Engineer: A phenylalanine sits on a loop beside one of the target's strands. The target is a bacterial protein containing a pyruvate/ketoisovalerate oxidoreductase catalytic domain.

Target: MKFTEQEKIEIRFSGTGGQGLVLASIILAEALMMDGFNIITGESHGIEARGGASSAEIIASKKEIFDLSVTLPDILVTLSQQAYDKYGKKIKKDTLVILDSSLIKSESISDSENVHALPLTRLVREELGTTLPTNICSLGALVGISKIVSMDSLRKAILNRVPKNSGSINLKAFELGFSLIK

Starting 92-residue minibinder: DKRRLSVLGKDKDGDPLEMHIDLERRESPNGDPDDDIYTLHVDIDVSDSRRKRRWLARLLEKLIEELREEDGDNPSARRVIRQLEREIERLR

The two are predicted to dock like this:
């Protein structure tokens, strides 16, 4: 809600390797740039992340940005139990959290109204026949809740970045995620 | 350990601005962290805008500060810092 009035928006995507979190972050960053934001993106991979949590980060602002990394995000997307355990509990009180309830134990999930527990992987599999675009479904939920970027910019960024013959299914995944919020 | 940073934006006239930084730290063959090997690639595409060039230079200065704090006595890290300082001078 208040993201349109914030000077700076910090976003973290986290999950396990192979969930396409870097691609999702690049797509969102490109869409934000189309909407006039300055962007810093970051990703890191270390030895401690073998099969563990990996992350991709975005800092977006209409003004110049002077931080190189996200410490306490305004928006957190977590797509695995390990990522939620690492990032989901030591956050600001008003951090918007989007998590995949298909992959994260219900008893570990906070009751906070800023936490949106959505069965992303299950719904993508059921509606689309594959789990590959679950990362794009999470973008749909993110845009639906936060409204930080226009739908047109996001659709263009998806089509620019996903494999050529997968554009249709990724757009469907985005629309599915968006529909979960409305 | 690999870190990738990208800075994206447009200046006032709509001219694109991009800076891409790939920084890698590899464990030394002898296992001594003081001898870890750093490699850096930087790619900058920015217009003549003095304000935007200054913005990118300040970000590179922040990266230098982080490297000095993390491993400033490492000779390989110091070489990377000198590379970053040269990029800052090109922006000025």
């Amino acid at each position: 809600m208040k993201f349109t009035e914030q000077e700076k928006i910090e976003i973290r995507f986290s999950g396990t390797g192979g969930q396409g979190l870097v691609l999702a972050s690049i797509i969102l960053a490109e869409a934000l740039m189309m909407d006039g934001f300055n962007i810093i993106t970051g990703e890191s991979h270390g030895i401690e992340a073998r099969g563990g949590a990996s992350s991709a980060e975005i800092i977006a602002s209409k003004k110049e940005i002077f931080d190189l990394s996200v410490t306490l995000p305004d928006i957190l997307v977590t797509l695995s139990q390990q990522a939620y355990d690492k990032y989901g509990k030591k956050i600001k009180k008003d951090t918007l959290v989007i998590l995949d309830s298909s992959l994260i134990k219900s008893e570990s999930i906070s009751d906070s109204e800023n936490v949106h527990a959505l069965p992303l992987t299950r719904l993508v599999r059921e509606e689309l026949g594959t789990t590959l675009p679950t990362n794009i479904c999470s973008l749909g939920a993110l845009v639906g809740i936060s409204k930080i970027v226009s739908m047109d910019s996001l659709r263009k960024a998806i089509l620019n970045r996903v494999p050529k013959n997968s554009g249709s299914i990724n757009l469907k995944a985005f629309e599915l995620g968006f529909s979960l919020i409305k | 350990d690999k870190r990738r940073l990208s800075v994206l934006g447009k200046d006032k006239d709509g001219d694109p601005l991009e800076m891409h930084i790939d920084l890698e730290r590899r464990e030394s063959p002898n296992g001594d962290p003081d001898d870890d090997i750093y490699t850096l690639h930087v790619d900058i595409d920015v217009s003549d805008s003095r304000r935007k060039r200054r913005w990118l230079a300040r970000l590179l200065e922040k990266l230098i500060e982080e490297l000095r704090e993390e491993d400033g006595d490492n000779p390989s890290a110091r070489r990377v810092i000198r590379q970053l300082e040269r990029e800052i001078e090109r922006l000025r």

How do they meet?

Analyst: The binder's first strand pairs with target residues I39 to H45, and its first helix covers the target's I40, F66 (that phenylalanine) and L68. Every structure and effect on binding here is a computational prediction, not a measurement. Substituted residues are the binder's, and the partners they touch are the target's.

Engineer: What do K52Y, L59N and E66N do, all in the helix?

Analyst: L59 rests on I40, F66 and L68, while K52 grazes N38 and E64, and E66 grazes L68. The mutant ranks far worse, with no reliable pose. Polar asparagine probably suits that hydrophobic patch poorly, though three substitutions share the result.

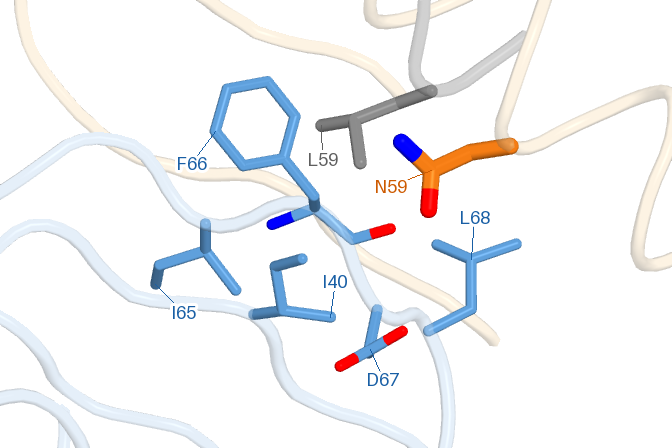
L59N by target I40 and I65 to L68, with the old side chain gray, the new orange and the target blue. Here and below, any dashes link polar atoms that lie close in one sampled model; the text goes by what most predictions agree on, which may be fewer bonds.

Engineer: And D1Q, K2L and S6V, on the strand?

Analyst: D1 brushes H45 to I47; K2 and S6 make backbone hydrogen bonds with H45 and T41. The predicted effect is neutral. Those contacts persist, presumably because backbone pairing accommodates different side chains.

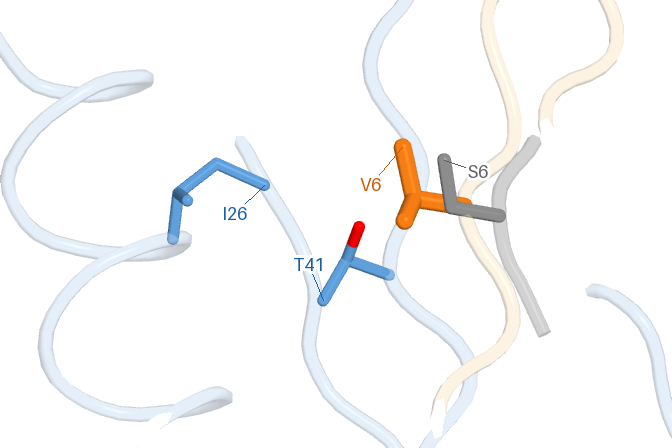
S6V near target I26 and T41.

Engineer: What about K2D with R3A?

Analyst: K2 pairs with H45, and R3 skims E43, L68 and S69. This mutant scores below the template, our best design so far, which is still the starting one. D2 loses the backbone bond, perhaps because aspartate favors strands poorly and lies near acidic E43.

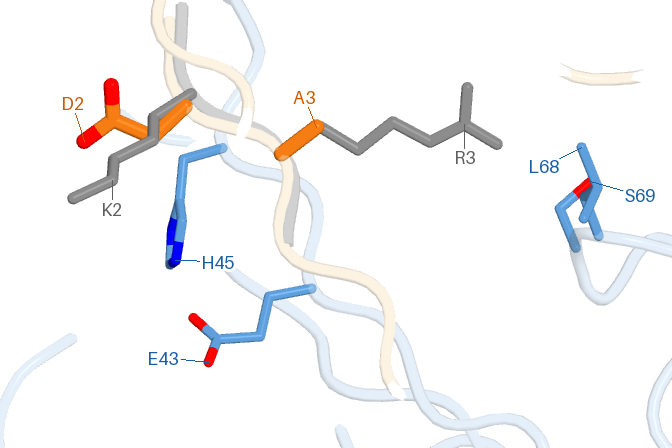
K2D and R3A with target E43, H45, L68 and S69.

Engineer: Take W55Y and L63Y, in the helix.

Analyst: W55 lies against N38, E64, I65 and F66 and hydrogen-bonds to the I65 backbone; L63 contacts L68. The pair is superior by the score and becomes the template. Y55 keeps that bond and the packing except on N38, Y63 holds L68, and the binder's L5 now reaches I40 and L68. Strand and helix may fit the patch more snugly, but neither tyrosine can be credited alone.

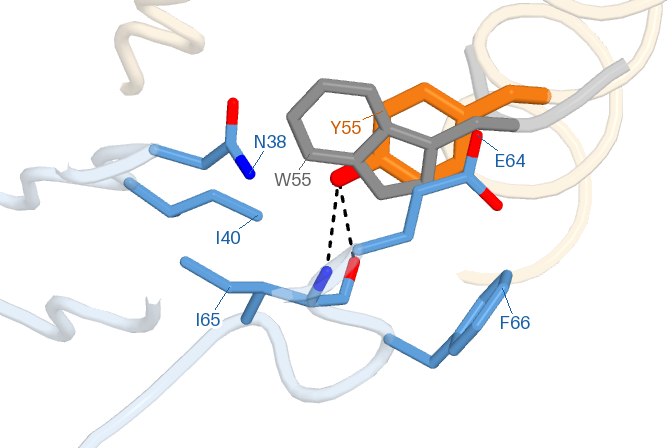
W55Y among target N38, I40, E64, I65 and F66.

Engineer: How do R4S, Y55F and K62R fare?

Analyst: R4 pairs with and leans on E43, Y55 bonds to I65, and K62 touches L68. The predicted effect is strongly negative. S4 and R62 add hydrogen bonds to E43 and the F66 backbone, but F55 loses the I65 bond and F66 packing. The missing hydroxyl is a plausible cause.

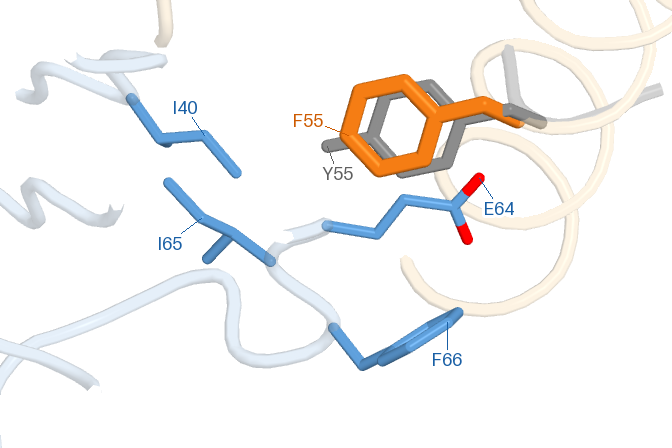
Y55F beside target I40, E64, I65 and F66.

Engineer: Suppose we combine K2Y, L59V and E66I.

Analyst: K2 pairs with H45, L59 covers F66 and L68, and E66 hardly reaches L68. The ranking is essentially unchanged, so the template stays. Y2 adds packing on H45 and I66 on L68, possibly offsetting the smaller V59's loss of F66.

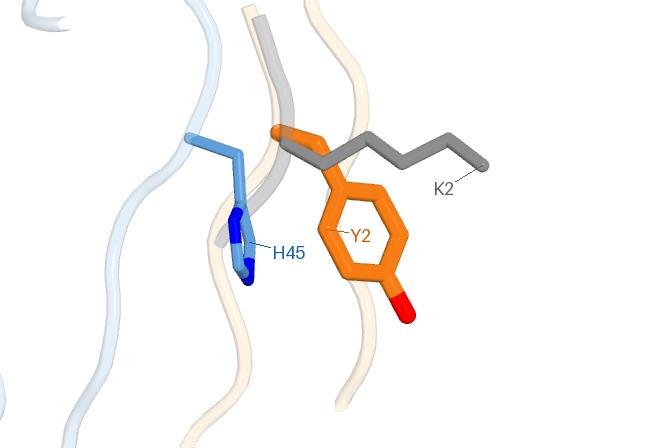
K2Y next to target H45.

Engineer: What happens with S6T, K52Y and Y55W?

Analyst: S6 pairs with T41, K52 forms a salt bridge with E64, and Y55 bonds to I65. The mutant is inferior by the score. T6 and W55 keep those bonds, but the salt bridge goes and the binder's L8 stops packing on I39. Either loss, or tryptophan's bulk, might contribute.

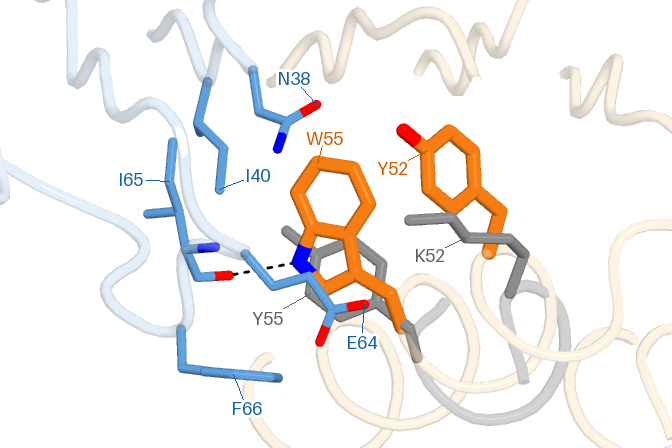
Y55W and K52Y with target N38, I40, E64, I65 and F66.

Engineer: And S6T alongside K12E and L59V?

Analyst: S6 pairs with T41, K12 sits in a loop without lasting target contact, and L59 covers F66 and L68. These are predicted to be neutral and are not kept. T6 still pairs, and V59 only skims the patch while the binder's E66 settles on L68. A smaller hydrophobic residue seems tolerable at 59.

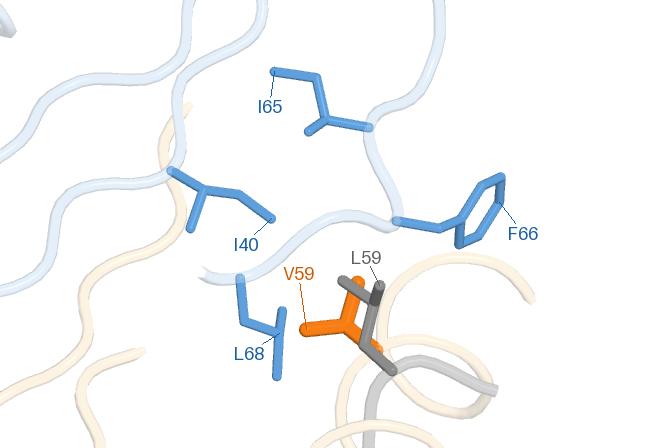
L59V facing target I40, I65, F66 and L68.

Engineer: How about Y55D with K62R?

Analyst: Y55 lies on E64, I65 and F66, and K62 on L68. The mutant scores far below the template. D55 gives up the ring's contacts and brings negative charge close to E64, which likely repels it. R62 again bonds to the F66 backbone, but it accompanies both F55 and D55, so its own effect is unresolved.

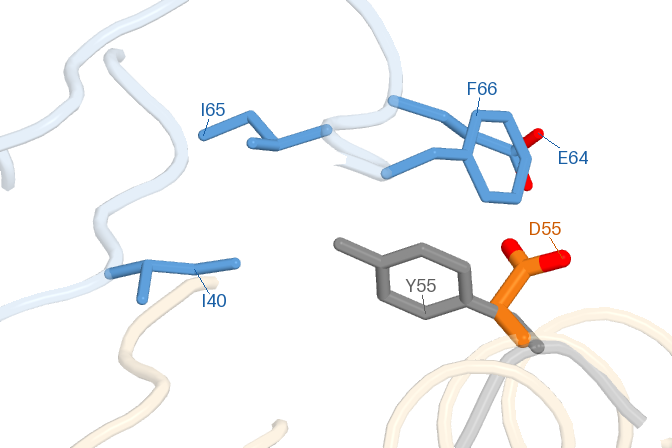
Y55D near target I40, E64, I65 and F66.

Engineer: What comes of R3I and K62V?

Analyst: R3 brushes E43 and S44, and K62 rests on L68. Together they rank worse. Both replacements keep those contacts, but the binder's L59 leaves L68 and its K52 loses E64. Valine, a poor helix former, may unsettle the helix.

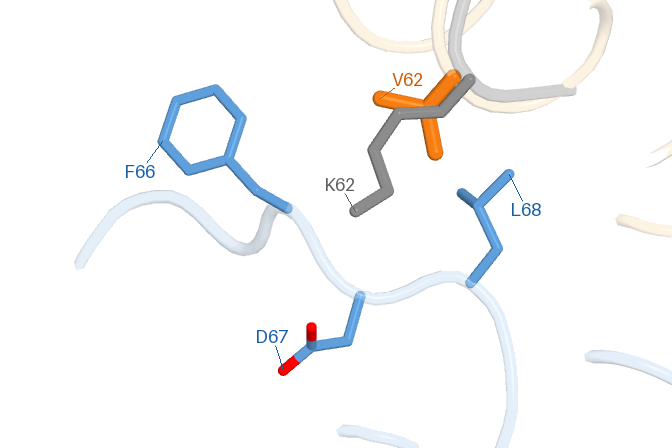
K62V by target F66, D67 and L68.

Engineer: Consider K2R and L5N.

Analyst: K2 pairs with H45, and L5 sits against I40 and L68. The pair is predicted to be strongly deleterious. R2 still pairs, but N5 loses the packing and the binder's K62 leaves L68. New salt bridges, from binder R4 to E43 and K62 to D67, apparently cannot replace that hydrophobic contact.

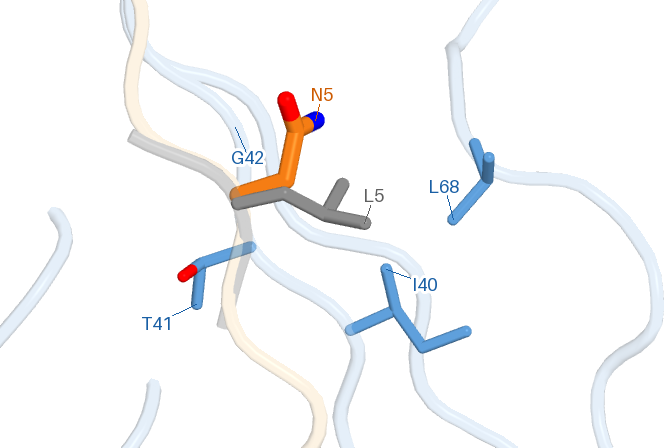
L5N among target I40, T41, G42 and L68.

Engineer: What about L8Q and L59F?

Analyst: L8 packs against M33 and I39 and pairs with the I39 backbone; L59 covers F66 and L68. The predicted effect is negative. F59 adds I40, while Q8 keeps the backbone bond but loses I39 packing. Polar glutamine may be the cost, or the larger ring may crowd the patch.

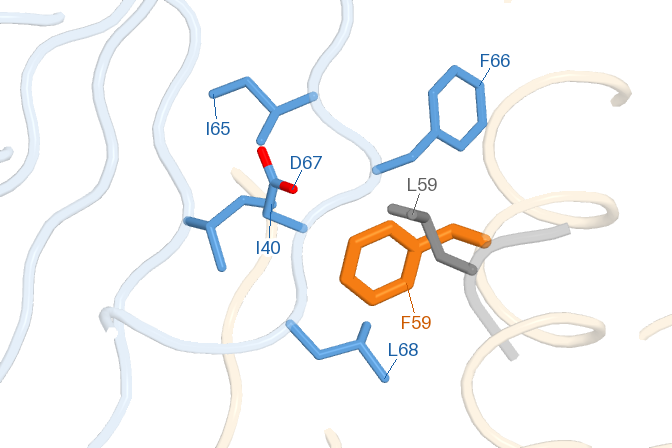
L59F against target I40 and I65 to L68.

Engineer: And G9P with Y63K?

Analyst: G9, on the strand, grazes M33 and N38, and Y63 contacts L68. This ranks far worse, and no pose is dependable. Proline lacks a backbone NH and could distort the strand, while lysine removes a ring from L68.

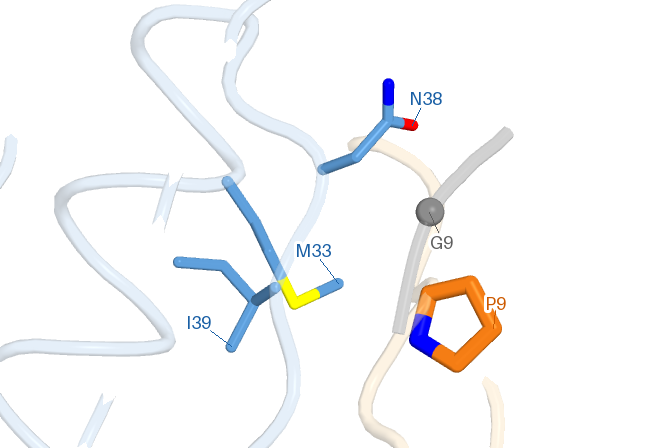
G9P near target M33, N38 and I39.

Engineer: How do G9A, K10L and L17Y do?

Analyst: G9 grazes M33 and N38, K10 grazes N38, and L17, on the second strand, has no lasting target contact. The mutant scores above the template and replaces it. L10 packs on M33 and G36, and its backbone bonds to N38, while A9 and Y17 add no contacts. The extended interface is the likeliest reason, though L10 is never tested alone. The binder's K52 loses its bridge to E64, so that looks dispensable.

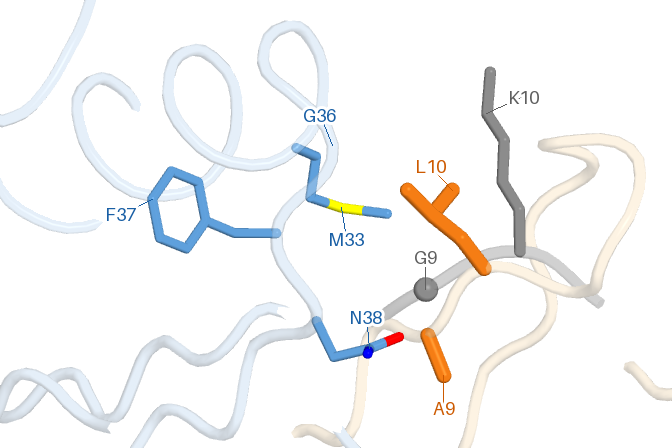
K10L and G9A with target M33, G36, F37 and N38.

Engineer: What of R3K, V7D and L59F?

Analyst: R3 now leans on S44, V7 on I40, and L59 on I40, F66 and L68. The mutant is far inferior by the score, with no trustworthy pose. Burying aspartate against I40 is the main suspect, since the earlier F59 mutant retains a pose.

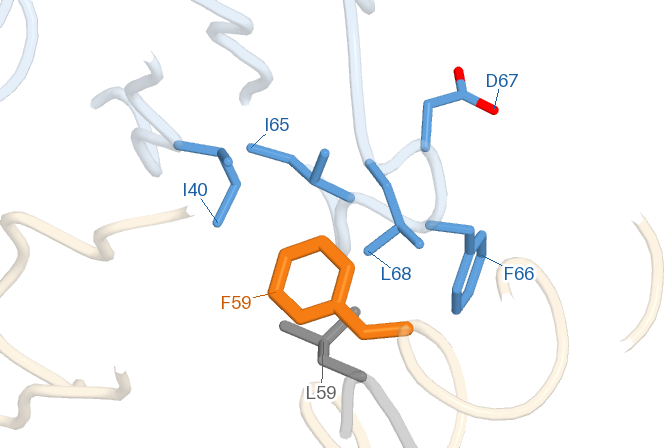
L59F beside target I40 and I65 to L68.

Engineer: And R3N with L59K?

Analyst: R3 again starts on S44, and L59 on the hydrophobic patch. The predicted effect is severely negative, leaving the placement uncertain. Lysine would put charge among nonpolar side chains, echoing the asparagine mutant, although N3 may contribute.

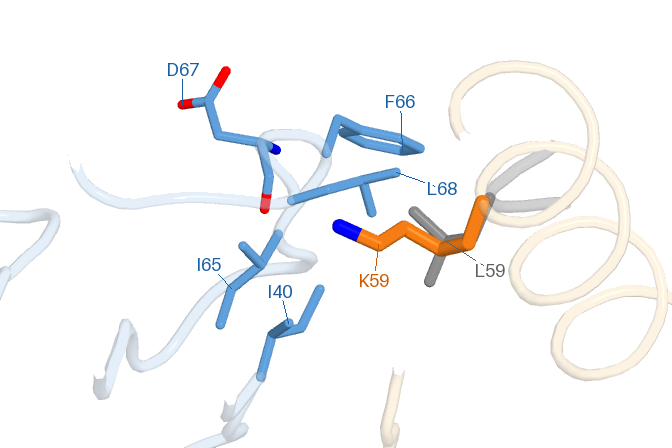
L59K laid onto the template's pose, with target I40 and I65 to L68.

Engineer: Which design is best overall?

Analyst: The one carrying G9A, K10L, L17Y, W55Y and L63Y. It ranks far better than the start, with a confidently predicted interface.

Final sequence: DKRRLSVLALDKDGDPYEMHIDLERRESPNGDPDDDIYTLHVDIDVSDSRRKRRYLARLLEKYIEELREEDGDNPSARRVIRQLEREIERLR

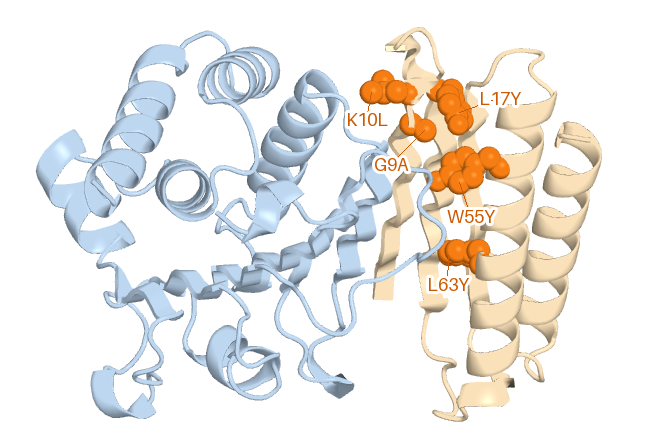
The final complex, target pale blue and binder pale orange, with changed side chains as orange spheres.

Engineer: So what does this target want?

Analyst: The predictions favor a binder strand paired through positions 2, 4, 6 and 8, with some side-chain freedom at 2 and 6. They favor hydrophobic residues at 5 and 7 against the target's I40, and leucines at 8 and 10 against its M33. On the helix, they favor tyrosine at 55 bonding to the I65 backbone, leucine or valine at 59, and lysine at 62 and tyrosine at 63 over L68. Judging from combined substitutions, they disfavor polar or charged residues at 5, 7, 8 and 59, aspartate at 2 or 55 near the target's glutamates, and proline in the pairing strand.